Design of a helical minibinder against a bacterial DUF6484 domain-containing protein

The site on this bacterial DUF6484 domain-containing protein poses a mixed chemical problem. Nonpolar side chains on its strands lie beside acidic residues and loops with exposed backbone groups, so a binder has to cover a greasy surface while accommodating polar groups that would otherwise pair with water. All structures and binding effects described here are inferred by computation, not observed in experiments.

Target sequence: MQTTQIENNDTQISQKIEGVVIGLLLSINNDGSPLVAFPRNPDEAAIPARSTVAMQSKDVGCEVALMFEGGDSRMPLIIGKIQQVVTEKNAQDESANAELDGESIVLSARQNITLKCGKASITLTKSGKVILRGAYVLSRSSGVNRIKGGSVQIN

Starting binder sequence: NDDEEIYRIMEQIIPILKRFFKDSDAKQAKRLLKAAYRTLANYAKKAPDKDSEEAEKLLKSIAKLFKEAEEALKELKEREKKQ

The two are predicted to dock like this:
Amino acid sequence: MQTTQIENNDTQISQKIEGVVIGLLLSINNDGSPLVAFPRNPDEAAIPARSTVAMQSKDVGCEVALMFEGGDSRMPLIIGKIQQVVTEKNAQDESANAELDGESIVLSARQNITLKCGKASITLTKSGKVILRGAYVLSRSSGVNRIKGGSVQIN
Amino acid sequence: NDDEEIYRIMEQIIPILKRFFKDSDAKQAKRLLKAAYRTLANYAKKAPDKDSEEAEKLLKSIAKLFKEAEEALKELKEREKKQ
Repeated sequence: MQTTQIENNDTQISQKIEGVVIGLLLSINNDGSPLVAFPRNPDEAAIPARSTVAMQSKDVGCEVALMFEGGDSRMPLIIGKIQQVVTEKNAQDESANAELDGESIVLSARQNITLKCGKASITLTKSGKVILRGAYVLSRSSGVNRIKGGSVQIN
Repeated sequence: NDDEEIYRIMEQIIPILKRFFKDSDAKQAKRLLKAAYRTLANYAKKAPDKDSEEAEKLLKSIAKLFKEAEEALKELKEREKKQ
């Protein structure tokens, strides 16, 4: 059902947006159209924008510089991306690391490591959990297959 | 994967939204919050076969951001009434 609210002044265009406005890239539509929000957003939804720069999925969540075609808040135009200033060393980032020394491979991360293939996964967590999930789990050895813990629960 | 991408996006936009809220009136801030919430919620809904535990955690994080923003707007409005 479409209930149209008629505004008292027919069009709410008394307020033109001039100059550069900093907005937020919230998503990219399937057709590649960026969706933005900004302080003077005209709706309770993200607004489609045109762009003079390429927008990639990694840009979602970042600030963008906007201008408005004809000053119209429904016509945002992305004219640039706001670059983030790195204030901490990258060693403090929670990026995954792999060490290869010809004898071993060590994978480390500060929060978790997940090996995933479809519905199967192995997850290591910061708290020390090792979580094995899958539709089928087989543990097999030609020698001893040992399970030890403070308690063991089966079914 | 898609869940990690959503969490990354949330962590990036929260401080930006808080900055926008400081310079916005209550009506503008509510509009911004709803636009962000709807966008992220739609993203979470469109990830079929997602682990329900991870999806619920993501939706709880989005809801928490929304609630915090609404409380901040309510406090701002109450301050204006007392003046």

The 83-residue binder meets the target with two of its three helices. On helix 1, I13, I16, L17 and F20 gather around target L24, while R19 pairs with target E63. On helix 2, R31, K34, A35 and R38 line the target loop around E44. The starting sequence is the first working design, and each new design is made from, and compared with, the working design of the moment.

1. The replacements N1S, Y43E and D49G are together predicted to be beneficial. On helix 2, E43 rests against target S27, whereas the tyrosine had no stable partner. Loop positions 1 and 49 stay out of the interface, and binder L32 loses its contact with target P39. A polar side chain may suit the serine's surroundings better, although the gain cannot be assigned to one replacement. All three enter the working design.

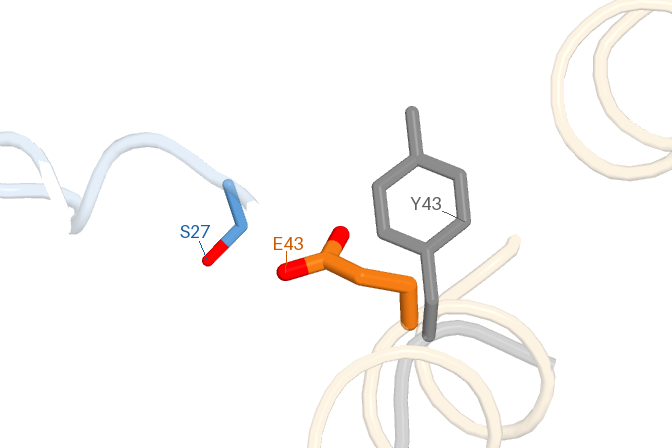
Y43E beside target S27, with the old side chain in gray, the new one in orange and the target in blue. In every panel, a dashed line is a polar contact in that particular model; the text goes by what most predictions agree on, which may be fewer bonds.

2. With T39V, A41S, S61T and A69V, predicted binding is reduced. Binder V39 lies against target L26 just as the similarly shaped threonine does, and the other three positions have no lasting contact with the target before or after. The contacts do not explain the loss, and the working design is retained.

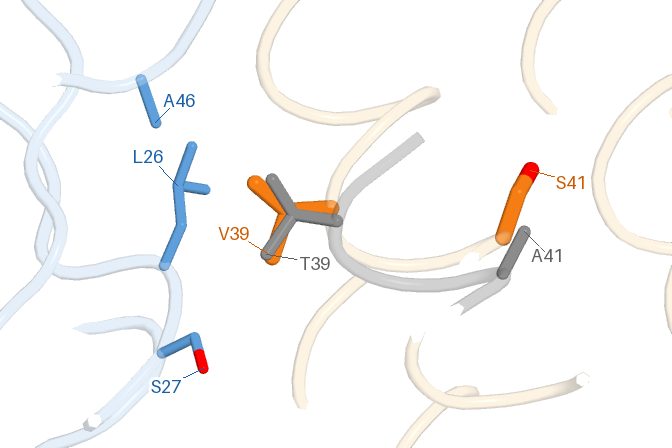
T39V and A41S with target L26, S27 and A46.

3. The design carrying L17I, R19K, A35W and A36E is predicted to bind far more weakly. It has no reliable modelled placement, so only the old contacts offer clues. Binder A35 sits against target E44 and A45, and binder A36 against target L26. Tryptophan may overfill the first space, while glutamate would bring charge to a nonpolar neighbor. The other replacements could disturb contacts with target L24 and E63. None is kept.

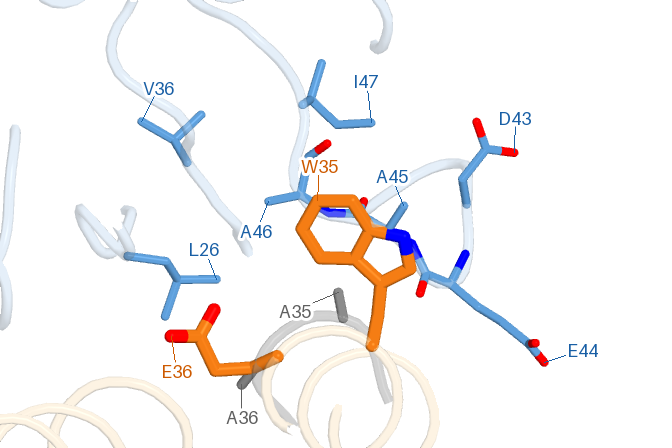
A35W and A36E overlaid on the working design's pose, near target L26, E44 and A45.

4. Combining Q12E, L17E, R19L and S24D gives a large predicted loss, and the set is discarded. No well-defined complex emerges. Binder L17 normally covers target L24, where a carboxylate would be costly to bury, and leucine cannot reproduce the salt bridge from binder R19 to target E63. Positions 12 and 24 also add negative charge, near target G61 and P39, which plausibly suits this acidic site poorly.

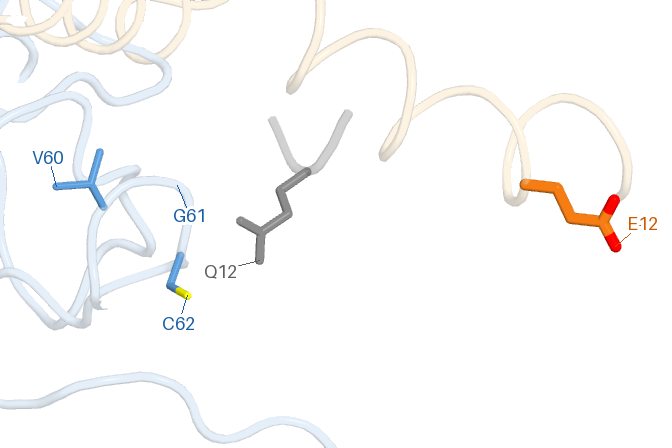
Q12E overlaid on the working design's pose, with target V60, G61 and C62.

5. Q12N, A35F and R38I are jointly predicted to be strongly deleterious, and the binder's position becomes uncertain. In the working design, R38 forms both a salt bridge and a backbone hydrogen bond with target E44, neither of which an isoleucine side chain can supply. Phenylalanine at position 35 may crowd the same loop, and the shorter N12 may fall short of target G61. The replacements are dropped.

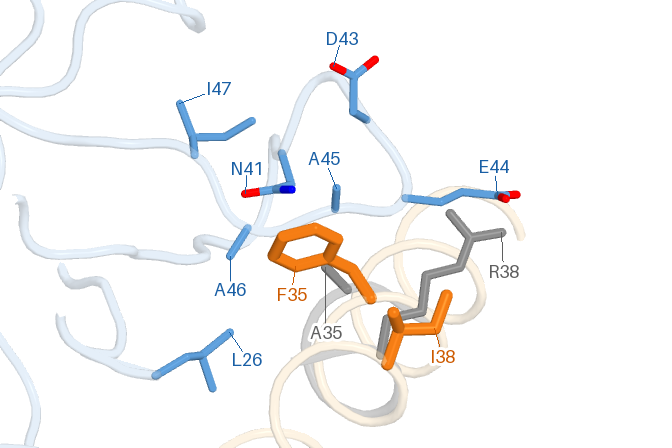
A35F and R38I superimposed on the working design's pose, near target D43, E44 and A45.

6. The single replacement L59E leaves predicted binding essentially unchanged. This position lies on helix 3, and neither leucine nor glutamate engages the target, which is consistent with its tolerance of so different a side chain. The working design keeps L59.

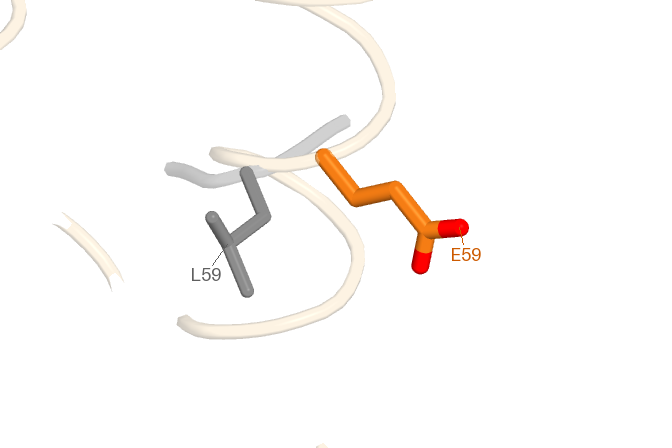
L59E, with no target residue near enough to be drawn.

7. With R31E alone, the binder is predicted to bind much worse and cannot be placed with confidence. Binder R31 donates a hydrogen bond to the backbone of target N41 and lies along target P42, D43 and E44. Glutamate cannot donate that bond and would face two acidic residues, so lost bonding and charge repulsion are both likely causes. Arginine stays.

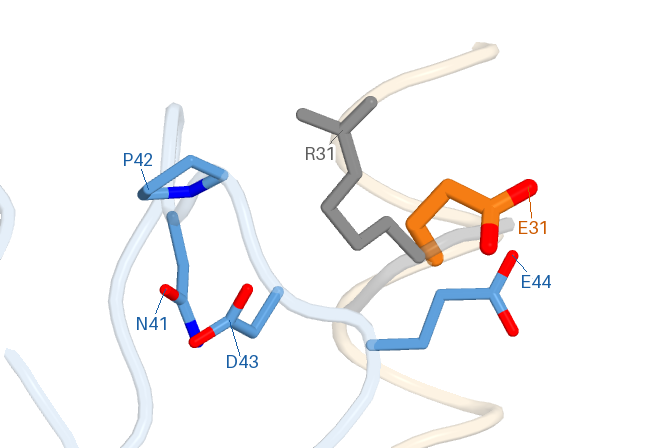
R31E with target N41, P42, D43 and E44.

8. I13V, L17F, R19Y and K34A together sharply reduce predicted binding, leaving no dependable model of the complex. Binder I13 and L17 both touch target L24, so shrinking one and enlarging the other may spoil their fit. The remaining replacements remove the positive charges that pair with target E63 and E44. These effects cannot be separated, and the working design stands.

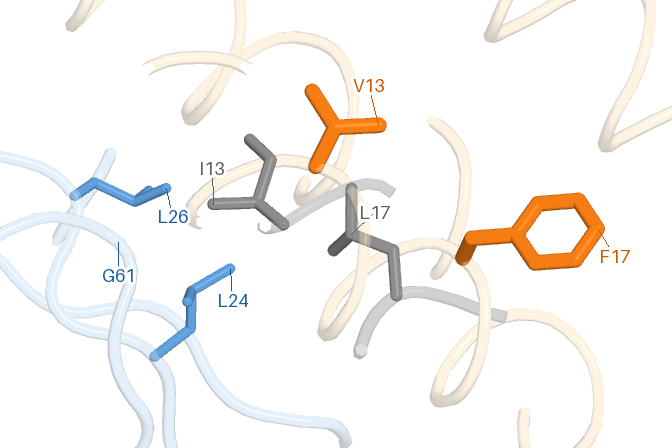
I13V and L17F overlaid on the working design's pose, with target L24, L26 and G61.

9. L32F produces a large predicted loss. Binder L32 contacts target A37 and F38, whereas phenylalanine keeps A37, gives up F38 and reaches target L24. Meanwhile, binder I13 and L17 both lose L24, and I13 also loses target G61. The ring on helix 2 appears to displace helix 1 from the nonpolar patch, so that a new contact comes at the expense of established ones. Leucine is retained.

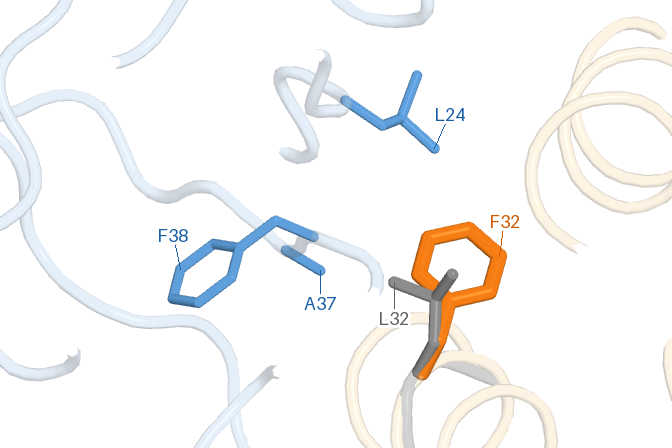
L32F with target L24, A37 and F38, the earlier binder superimposed on the new pose.

10. The I9F design is predicted to bind far more weakly, with no convincing bound arrangement. Binder I9 meets target V60 in an aliphatic contact. Phenylalanine is also hydrophobic, so the likely difficulty is the size and shape of its rigid ring. The replacement is not adopted.

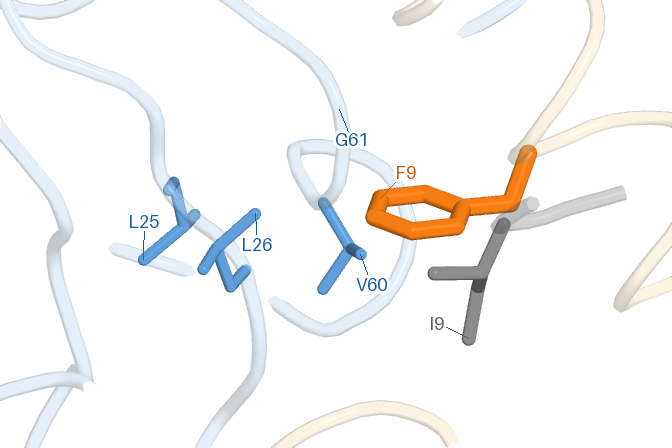
I9F with target L25, L26, V60 and G61.

11. The set E5S, Q28E, R31H and R38Q is predicted to be deleterious. Binder H31 preserves the hydrogen bond to the target N41 backbone but loses target P42. Q38 only grazes the loop, without arginine's salt bridge and hydrogen bond to target E44. Binder E28 settles against target P39, while position 5 loses a marginal contact with target S57. A poorer match to the acidic loop probably outweighs the added packing, and the set is not kept.

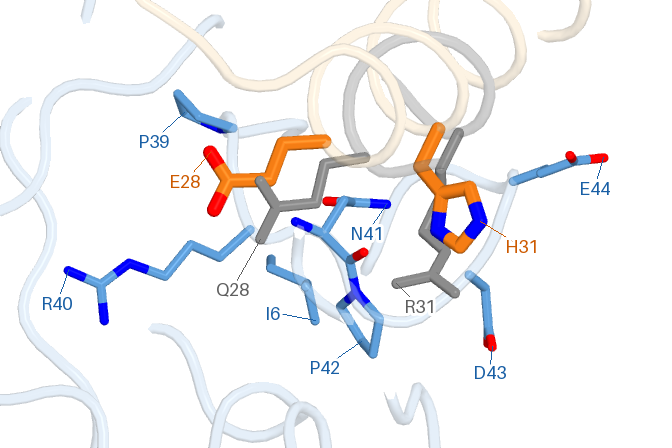
R31H and Q28E beside target P39 through E44, the earlier binder superimposed on the new pose.

12. With R19E, F20Y and E43L, predicted binding is greatly reduced, and the modelled placement is unreliable. R19E turns a salt bridge with target E63 into a likely repulsion. Tyrosine adds a hydroxyl to a ring that lies among target I22, G23, L24 and P39, and leucine removes the polar neighbor of target S27. Charge reversal is a plausible cause, but it is not tested alone. All three are set aside.

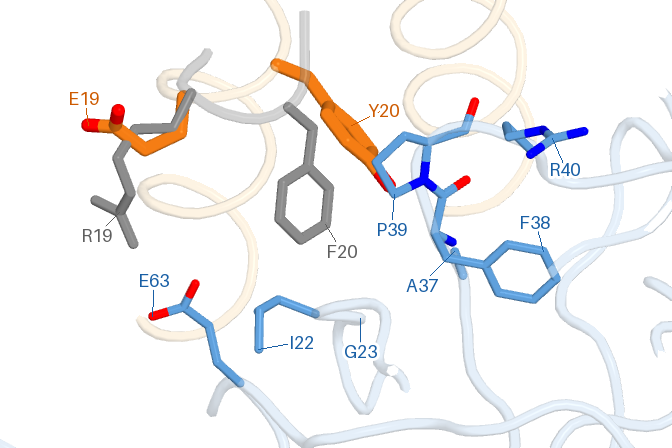
F20Y and R19E overlaid on the working design's pose, near target I22, P39 and E63.

13. A design with E5P, R8E and A35L is predicted to bind much worse and finds no well-supported position on the target. Proline may distort helix 1, and glutamate cannot replace the hydrogen bond from binder R8 to the target V60 backbone. Leucine, like tryptophan and phenylalanine before it, adds bulk at position 35, where space appears limited. The working design remains as it is.

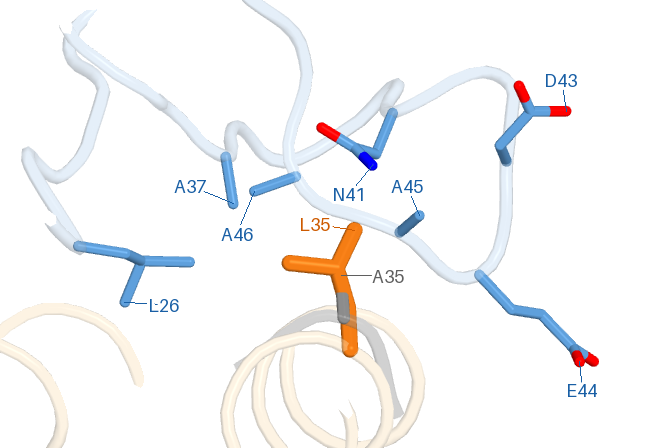
A35L superimposed on the working design's pose, near target L26, E44 and A45.

14. With I9V, F20W, S24M and A29S, predicted binding is improved. Binder W20 keeps the contacts with target I22, G23, L24 and P39, extends to F38, and hydrogen bonds to E63. An indole suits this boundary because it offers both a broad nonpolar face and an NH donor. Binder M24 lies against target P39, which serine only brushed, V9 still meets target V60, and S29 has no stable target partner. W20 and M24 are the likeliest contributors, though neither is isolated. All four are carried forward.

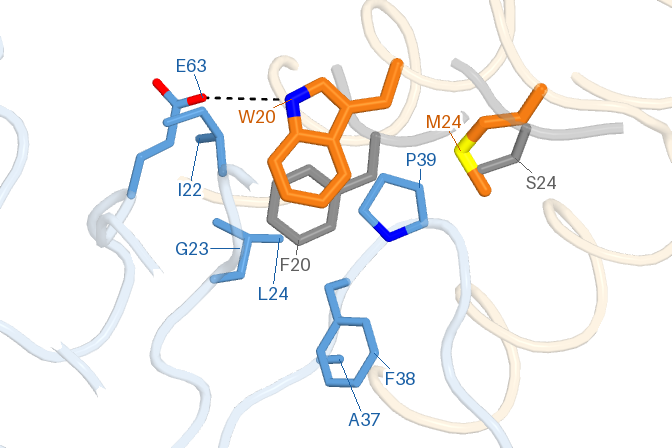
F20W and S24M with target I22, G23, L24, A37, F38, P39 and E63.

15. R31F, R38M, L40V and K46E together bring a large predicted loss. Binder F31 still lies along target P42, D43 and E44 but lacks the hydrogen bond to N41, and M38 retains only a glancing contact with target E44. Faint contacts with target L26 and N29 also disappear at positions 40 and 46. Covering the acidic loop seems insufficient without polar bonds, and the design is rejected.

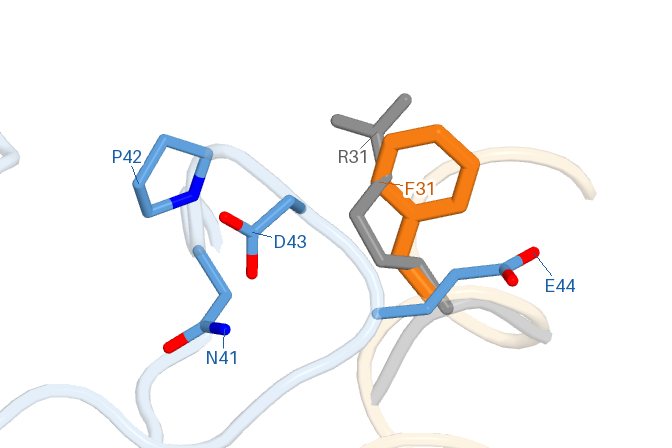
R31F with target N41, P42, D43 and E44.

16. The A55L design is predicted to bind more tightly. Neither residue at this helix 3 position makes a persistent contact with the target, so the contacts offer no explanation. Leucine might improve packing within the helical bundle, but that is conjecture. A55L joins the working design.

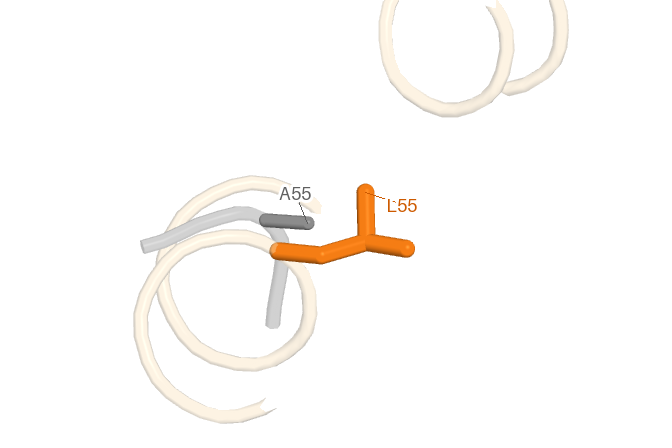
A55L, with no target residue within drawing range.

17. The combination of R8W, I16L and R38G is predicted to be strongly deleterious. Binder W8 only skims target K58 and V60, forfeiting the backbone hydrogen bond, and G38 loses hold of target E44. Glycine may also loosen helix 2. Binder L16 preserves the contacts with target L24 and E63. A backbone hydrogen bond gained between binder A35 and target E44 apparently does not compensate, and the replacements are not kept.

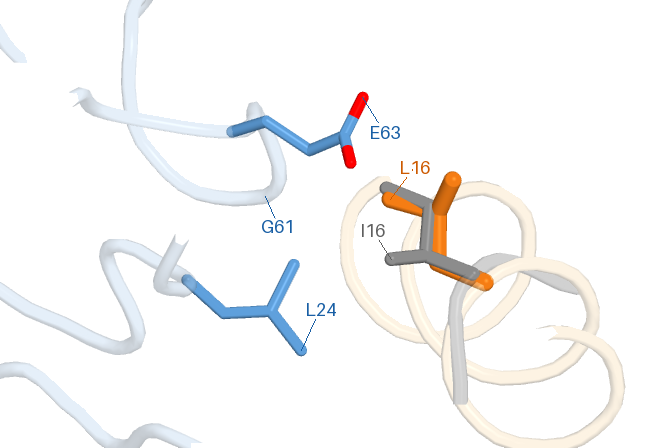
I16L with target L24, G61 and E63, the earlier binder superimposed on the new pose.

The best design overall is design 16, which carries N1S, I9V, F20W, S24M, A29S, Y43E, D49G and A55L. It is predicted to bind far better than the starting sequence, and its interface is modelled with confidence.

Final binder sequence: SDDEEIYRVMEQIIPILKRWFKDMDAKQSKRLLKAAYRTLANEAKKAPGKDSEELEKLLKSIAKLFKEAEEALKELKEREKKQ

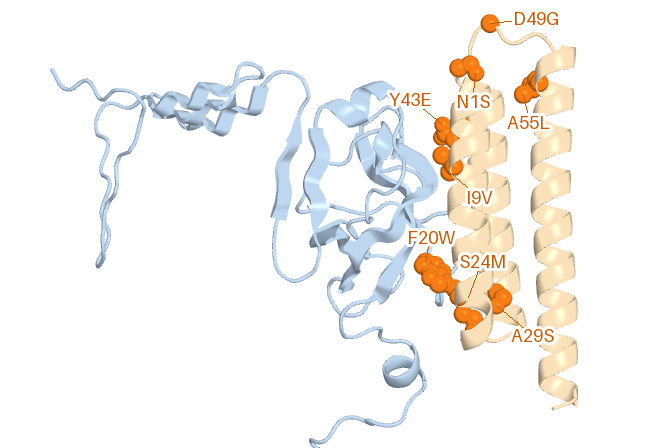
The whole final complex, with the target in pale blue, the binder in pale orange and side chains that differ from the start as orange spheres.

The predictions favor a closely fitted nonpolar center. Binder I13, I16 and L17 cover target L24, binder L32 meets target A37 and F38, and valine or isoleucine at position 9 meets target V60. A large aromatic residue suits position 20, where tryptophan also bonds to target E63, with binder M24 alongside on target P39. Small side chains appear to suit positions 35 and 36, although that evidence comes only from combined replacements.

Around this center, the predictions favor long, basic hydrogen-bond donors: binder R8 for the target V60 backbone, R19 for target E63, R31 for the target N41 backbone, and K34 and R38 for target E44. Of these, only R31 is tested alone. Glutamate is accommodated at binder position 43, beside target S27. The changes to avoid are phenylalanine at positions 9 and 32, bulk at 35, charge within the nonpolar center, and acidic or nonpolar replacements for the arginines along the rim.